# A nanobody against a putative viral tail protein

The target is a putative tail protein from a viral metagenome, possibly a single domain of it. The site combines short helices, strands and neighbouring loops.

Target sequence: MNFSKYINLLYKNLGRDFNGVDCFGLLYLIFREERNIVLPDYTELKYSKEWYKHQENHIINNINDSWIRVSKPYKTYDAIIFYNFGRVSSFIANHIGMYIGDNKFIHIMENTTSRVNNLDSYWVSKLYGTIRYKEVS

Starting nanobody: QVQLVESGGGLVQAGGSLRLSCAASGFTFDFYPMAWYRQAPGKEREWVAAIPPWEGIPKYADSVKGRFTISRDNAKNTVYLQMNSLKPEDTAVYYCYVIRSSEYWGQGTQVTVSA

The two are predicted to dock like this:
């Protein structure tokens, strides 16, 4: 699987296509393009730009029964959830990326472009958990 | 409806131990981090410890590191706080906590540590 066409995409709040994506939008785009799966789209739920700072756990709140939590070993397309600016007291999940094999994940952060990182000790220290889309329809 | 019910509080002498429990219901317990807060008389509620779901590492306030241990049992939807080497300054009402669409608090359990 070659993910090169998903690298260097522009960040766009609530973006869901090649013109721009946010952190979830990148997963949404890849699932649609590579898996022919349309994930639930949270653009219908009006929320503030920095919802995680208002002590709302929106990523976790919107995981439905189409996903299961998983431990290592991860598989390509597994969603990796992080608490990137975690207030220790709240553990709010505020970032999500996708495992792409070889201990690597693809993701995008605000004011950046999409990129691949190794799931190294830095990112592992921010790990909230990993979920896998169920292959039932 | 989310419910958090604490138990296990009581009176104990300094240097003693207590184990608090919080039974949780009304949500998918194993998806969410759980935390303990405490409030001493005349003071603001303060964070004590938190445990992420799944395989994350628990975290502690500096004042309790090495003395308190947070744990969870996802089969029983219960979070625990093991409190060892208790000090009078640990005297407080202890609250179980989860954040989902809003903050949810238990009713609290009193811990009193006598000198």
């Amino acid at each position: 699987m070659n993910f090169s066409k998903y690298i260097n995409l522009l960040y766009k709040n609530l973006g869901r296509d090649f013109n721009g994506v946010d952190c979830f939008g990148l997963l949404y785009l890849i699932f649609r393009e590579e898996r022919n799966i349309v994930l639930p789209d949270y653009t219908e739920l009006k929320y503030s730009k920095e919802w995680y700072k208002h002590q709302e756990n929106h990523i976790i709140n919107n995981i439905n029964d189409s996903w299961i939590r998983v431990s290592k070993p991860y598989k390509t397309y597994d969603a990796i959830i992080f608490y990137n600016f975690g207030r220790v007291s709240s553990f709010i999940a505020n970032h999500i990326g996708m495992y792409i094999g070889d201990n690597k994940f693809i993701h995008i952060m605000e004011n950046t472009t999409s990129r691949v990182n190794n799931l190294d000790s830095y990112w592992v220290s921010k790990l909230y958990g990993t979920i896998r889309y169920k292959e039932v329809s | 409806q989310v419910q958090l019910v604490e138990s296990g509080g009581g009176l104990v002498q300094a240097g003693g131990s207590l184990r608090l429990s919080c039974a949780a219901s009304g949500f998918t317990f194993d998806f969410y981090p759980m935390a303990w807060y405490r409030q001493a008389p005349g003071k603001e509620r303060e964070w004590v410890a938190a445990i992420p779901p799944w395989e994350g590492i628990p975290k502690y306030a500096d004042s309790v590191k090495g003395r308190f241990t947070i744990s969870r049992d996802n089969a029983k939807n219960t979070v625990y706080l093991q409190m060892n080497s208790l000090k009078p300054e640990d005297t407080a009402v202890y609250y179980c906590y989860v954040i989902r669409s809003s903050e949810y608090w238990g009713q609290g359990t009193q811990v009193t540590v006598s000198a």

Residues are numbered sequentially along each chain, without an antibody numbering scheme. All structures and binding effects here are computed, and none is measured in a laboratory. Each mutant is compared with the incumbent, the best design so far, and replacements are always in the binder.

## The three binding loops

The starting design has no reliable pose, so its contacts are unknown. The first mutant has leucine in place of Phe31 in CDR1 and phenylalanine in place of Trp54 in CDR2. It comes out behind in the prediction, and with its pose still unsettled, no contact explains why.

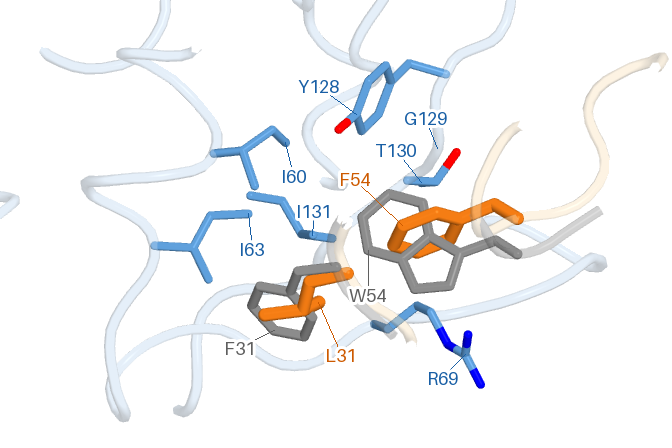
Leucine at 31 and phenylalanine at 54 near target Ile63, Arg69 and Tyr128, with old side chains gray, new ones orange and target residues blue. Each close-up shows one of several predicted models, with close polar atoms joined by dashes; the text counts only contacts that most of the models share.

Aspartate in place of Glu55 and threonine in place of Ile57 shorten two CDR2 side chains. The pair is predicted to be neutral. The pose stays uncertain and the incumbent stands.

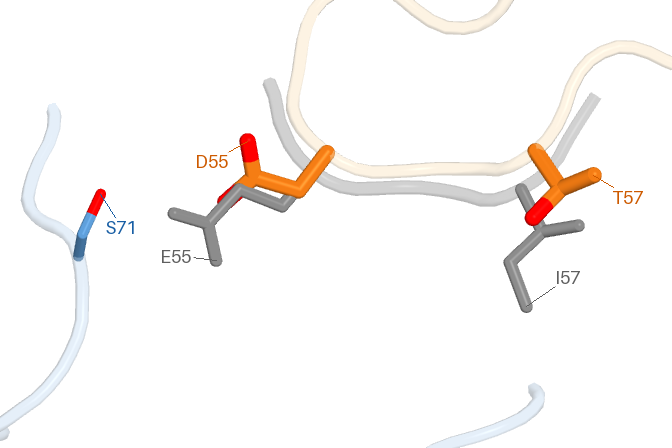
Aspartate at 55 and threonine at 57, with target Ser71.

The next mutant touches every loop, with valine in place of Tyr32, isoleucine in place of Ala50 and aspartate in place of Arg100. It is predicted to be deleterious and offers no dependable pose to interpret.

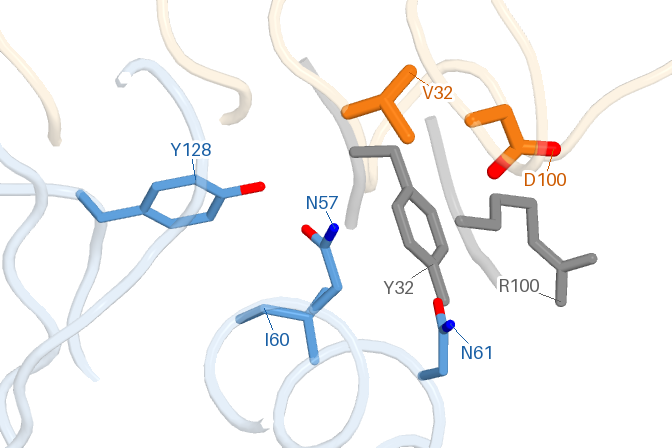
Aspartate at 100 and valine at 32, with target Asn57, Ile60 and Asn61.

Arginine in place of Ile57 comes with lysine in place of Arg100 in CDR3. This mutant comes out ahead in the prediction and becomes the incumbent. A pose emerges in which Arg57 grazes target Phe91 and Lys100 makes a backbone-to-backbone hydrogen bond with target Asn57. That bond needs no particular side chain, so the contacts do not say which replacement helps.

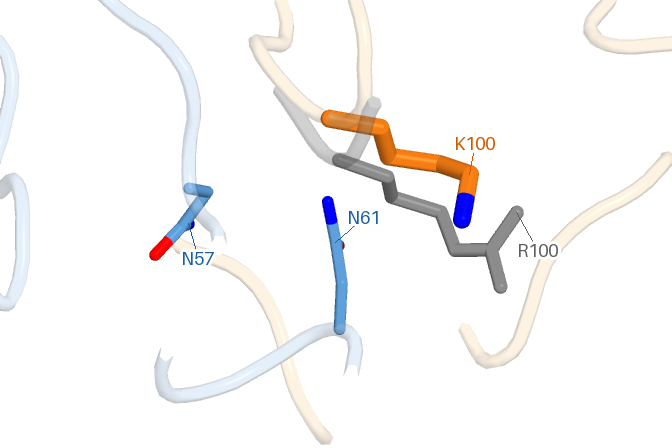
Lysine at 100, with target Asn57 and Asn61.

## Around the target's Tyr128 strand and Ile60 helix

Binder Trp54 lies against target Arg69, Tyr128, Gly129 and Ile131, while binder Ser102 has no lasting contact. Tyrosine in place of Trp54, with glycine in place of Ser102, is predicted to be deleterious. The pose becomes uncertain, perhaps because this arrangement depends on the broad indole ring, although the glycine may also contribute.

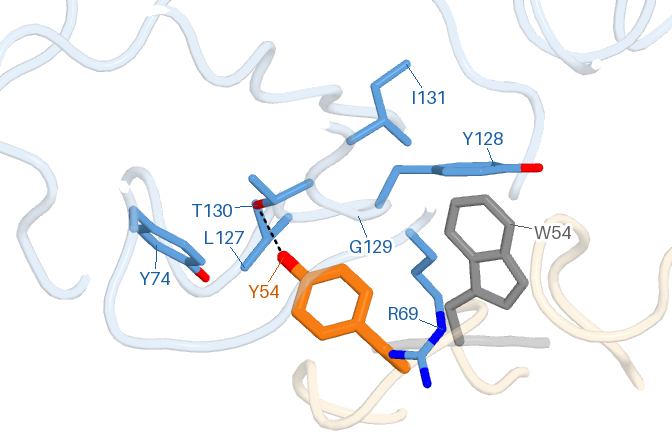
Tyrosine at 54, with target Arg69, Tyr128, Gly129 and Ile131.

Binder Tyr32 rests on target Asn57 and Ile60 and hydrogen-bonds to Asn61, and binder Pro53 sits against target Tyr128. With threonine in place of Tyr32 and glutamate in place of Pro53, the mutant falls far behind in the prediction. No clear pose remains. Threonine probably cannot reach as far as tyrosine, and glutamate trades a rigid, nonpolar ring for a flexible charge.

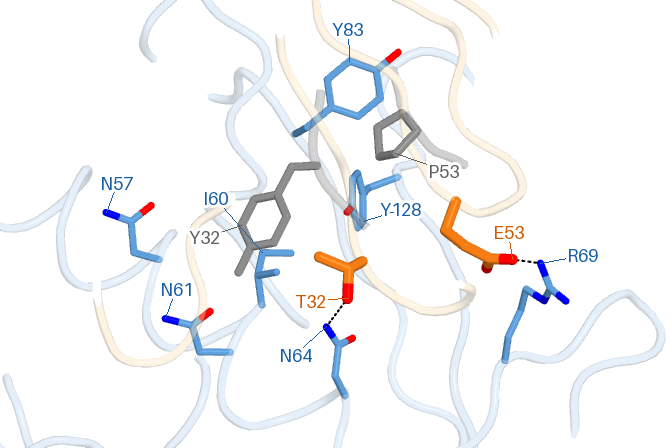
Glutamate at 53 and threonine at 32, with target Ile60, Asn61 and Tyr128.

Alanine in place of Pro33, tyrosine in place of Pro52 and arginine in place of Ser101 arrive together. Both prolines touch target Phe91, and the serine only brushes target Glu56 and Asn61. The combination is predicted to be beneficial and is carried forward.

Ala33 now contacts target Tyr128 and hydrogen-bonds to it through the backbone, Tyr52 meets target Tyr83 and Tyr128, and Arg101 forms a salt bridge with target Glu56. Target Phe91 exchanges binder Lys59 for Ala35 and Tyr37, and binder Glu55 loses its backbone bond to target Tyr128. Removing a proline frees a backbone amide and adding tyrosine supplies aromatic surface, but any of the three replacements could drive the gain.

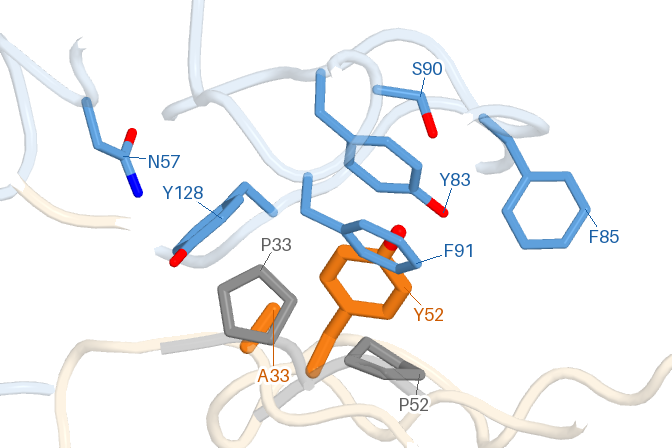
Tyrosine at 52 and alanine at 33, with target Tyr83, Phe91 and Tyr128.

Binder Tyr32 still engages target Ile60 and Asn61, and binder Pro53 still touches target Tyr128. Phenylalanine in place of Tyr32, with isoleucine in place of Pro53, is predicted to be strongly deleterious. The pose is no longer reliable, which suggests that hydrophobic bulk cannot substitute for the hydroxyl, the proline's constraint, or both.

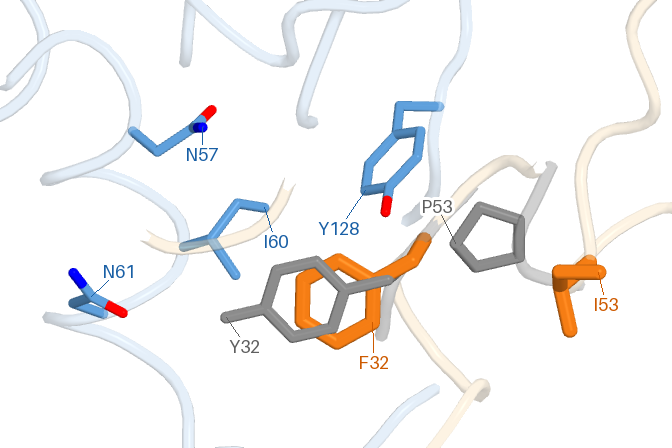
Phenylalanine at 32 and isoleucine at 53, with target Ile60, Asn61 and Tyr128.

Next come asparagine in place of Pro53, phenylalanine in place of Trp54 and leucine in place of Glu55. The proline contacts target Tyr128. The tryptophan covers target Arg69 and Gly129 to Ile131, bonding to the backbone of Val70 and Thr130, while the glutamate touches target Ser71 and hydrogen-bonds to Tyr74. The prediction puts this mutant far behind, with no settled pose. Losing polar groups and loop rigidity at once is a plausible cause.

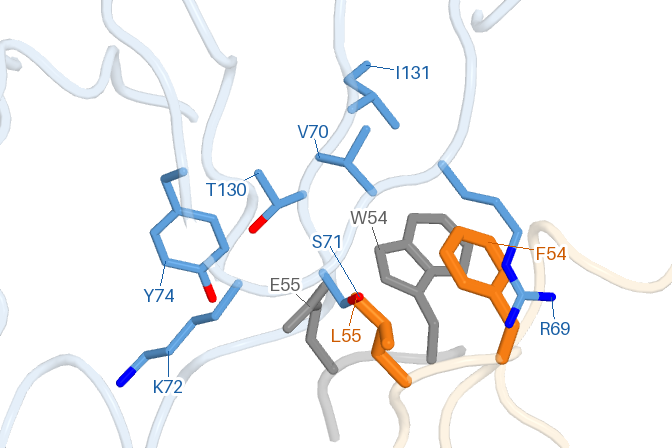
Phenylalanine at 54 and leucine at 55, laid onto the earlier design's pose, with target Arg69, Ser71, Tyr74 and Thr130.

## The tip of CDR2

Tyrosine in place of Trp54 is now tried alone, with the tryptophan still spread over target Arg69 and Gly129 to Ile131. It is predicted to be strongly beneficial and gives the new incumbent. Tyr54 settles elsewhere, against target Val124 and Leu127, and pairs its backbone with that of target Tyr128. Binder Phe31 gives up a backbone bond to target Tyr128 but gains packing on Ile68 and Ile131.

The smaller ring seems to permit a better seating of both loops. The same replacement appeared earlier in a losing mutant, with Gly102 and without Ala33, Tyr52 and Arg101, so its value apparently depends on the surrounding sequence.

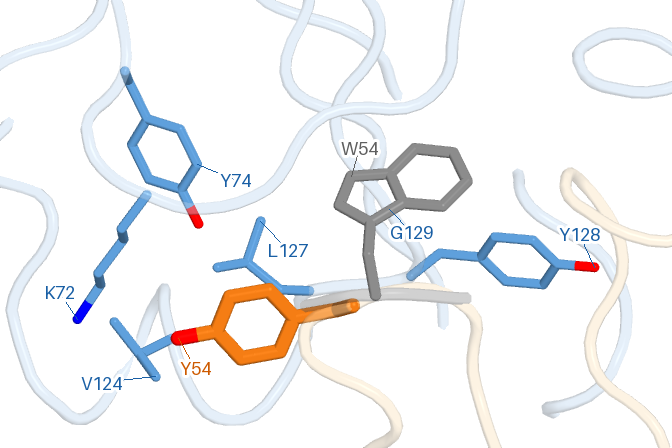
Tyrosine at 54, with the old binder laid onto the new pose, beside target Val124, Leu127 and Tyr128.

Another mutant has histidine in place of Pro53, histidine in place of Lys59 and glutamine in place of Arg101. The proline contacts target Arg69 and Tyr128, with a backbone bond to Arg69. The lysine only skims target Tyr83 and Ser125, as the arginine does Gln55, Glu56 and Asn61. A large deleterious effect is predicted, and the pose becomes uncertain. Proline, the most engaged of the three, is the likeliest costly loss.

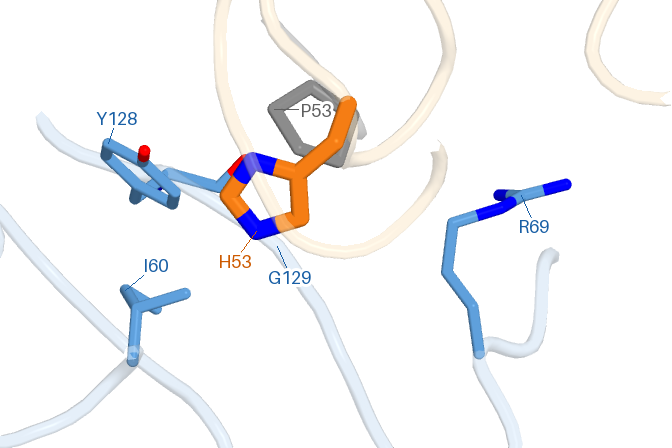
Histidine at 53, laid onto the earlier design's pose, with target Arg69 and Tyr128.

Tryptophan in place of Pro53 and phenylalanine in place of Tyr54 alter the residues lying against target Arg69, Val124, Leu127 and Tyr128. This mutant comes out far behind in the prediction. Trp53 spreads across target Arg69 and Tyr128 to Ile131, and Phe54 keeps the backbone pairing. However, Phe54 leaves target Val124 and binder Phe31 leaves target Ile68, so the added bulk may displace neighbours from better positions.

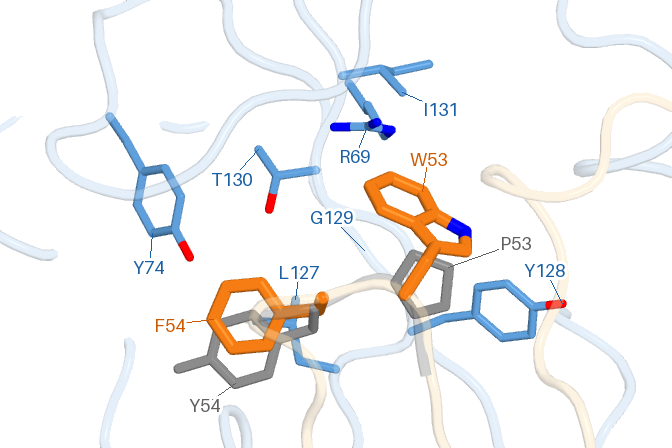
Tryptophan at 53 and phenylalanine at 54, with target Arg69, Leu127, Tyr128 and Ile131.

## The flanks of CDR2, and CDR3

Binder Tyr52 contacts target Tyr83 and Tyr128 and bonds to the Ser90 backbone. Binder Arg57 grazes target Val124 and Ser125, and binder Tyr97 meets target Phe91. Histidine in place of Tyr52, lysine in place of Arg57 and phenylalanine in place of Tyr97 are together predicted to be strongly deleterious. Yet His52 and Phe97 keep the same partners and only Lys57 drifts away, so the contacts poorly explain a drop this large.

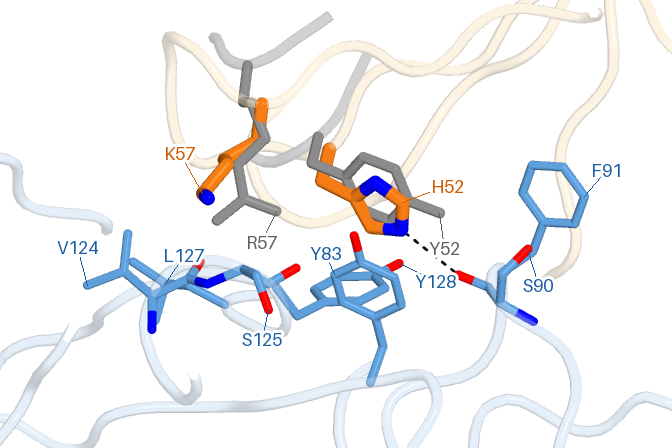
Histidine at 52 and lysine at 57, with target Tyr83, Ser90, Val124 and Ser125.

Threonine in place of Glu55 changes a residue that now only brushes target Ser71. The prediction leaves it far behind. Thr55 has no steady partner, and binder Tyr54 loses target Val124 while binder Trp47 gains target Phe91. These shifts are modest, and an effect of the charge or of threonine's branching on loop shape is only a conjecture.

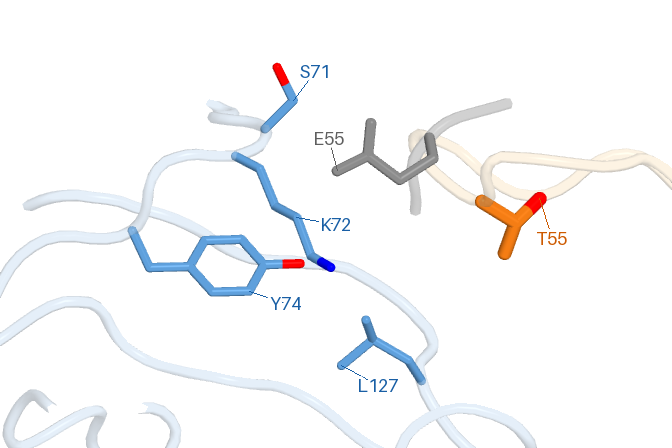
Threonine at 55, with target Ser71, Lys72 and Tyr74.

Valine in place of Tyr52 is paired with tyrosine in place of Arg101. The old tyrosine spans target Tyr83, Ser90 and Tyr128, and the arginine lightly touches target Gln55, Glu56 and Asn61. The result is predicted to be deleterious. Val52 retains only target Tyr83, and Tyr101 rests on target Asn61. Binder Phe31 and Tyr97 lose packing, although Trp47 picks up target Phe91. Valine is probably too short to bridge this aromatic patch.

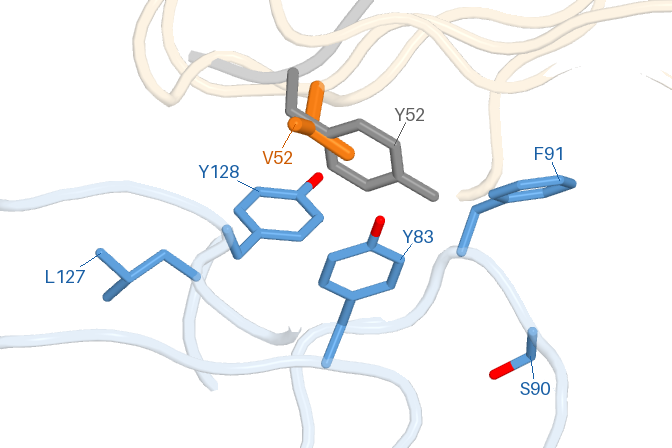
Valine at 52, with target Tyr83, Ser90, Phe91 and Tyr128.

Binder Ile99 lies against target Gln55, Phe91 and Ile92, with a backbone bond to target Asn57, while binder Ser102 remains unengaged. Methionine in place of Ile99, with glycine in place of Ser102, comes out ahead in the prediction and is kept. Met99 has the same partners, and Gly102 pairs its backbone with target Gln55. Binder Arg57 settles on target Ser125, while Pro53 loses its bond to target Arg69. Greater flexibility may let CDR3 lie closer, though neither replacement is tested alone.

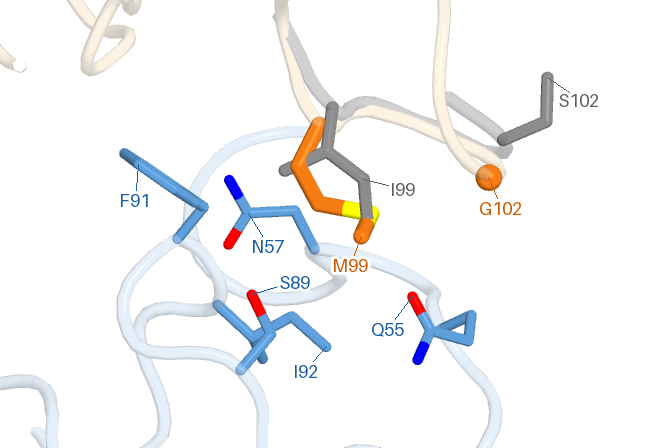
Methionine at 99 and glycine at 102, with target Gln55, Asn57, Phe91 and Ile92.

## The whole interface

This last incumbent is the best design overall, far ahead of the start in the prediction and with a confidently modelled interface. It carries Ala33, Tyr52, Tyr54, Arg57, Met99, Lys100, Arg101 and Gly102.

Final nanobody: QVQLVESGGGLVQAGGSLRLSCAASGFTFDFYAMAWYRQAPGKEREWVAAIYPYEGRPKYADSVKGRFTISRDNAKNTVYLQMNSLKPEDTAVYYCYVMKRGEYWGQGTQVTVSA

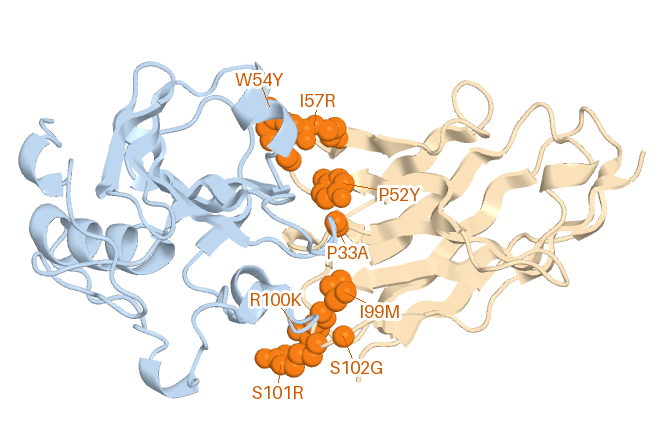
The final complex, with the target pale blue, the binder pale orange and side chains that differ from the start as orange spheres.

The predictions favor enclosing target Phe91 with small and hydrophobic or aromatic groups, here binder Ala35, Tyr37, Ala50, Tyr52, Tyr97 and Met99. Target Tyr128 takes packing and backbone bonds from binder Ala33 and Tyr54, with Tyr52 and Pro53 alongside. Tyrosine at 54 is the only gain isolated to one replacement.

Around these centres, the favored binder has Phe31 on target Ile63, Ile68 and Ile131, Tyr32 bonding to target Asn61, and Arg57 reaching the target backbone at Val124, Ser125 and Leu127. CDR3 offers its backbone to target Gln55, Asn57 and Asn61.

The predictions argue against replacing binder Pro53, Tyr32 or the installed Tyr52, though each was only changed alongside other residues. They also disfavor threonine in place of Glu55, which shows that a lightly touching residue is not necessarily free to change.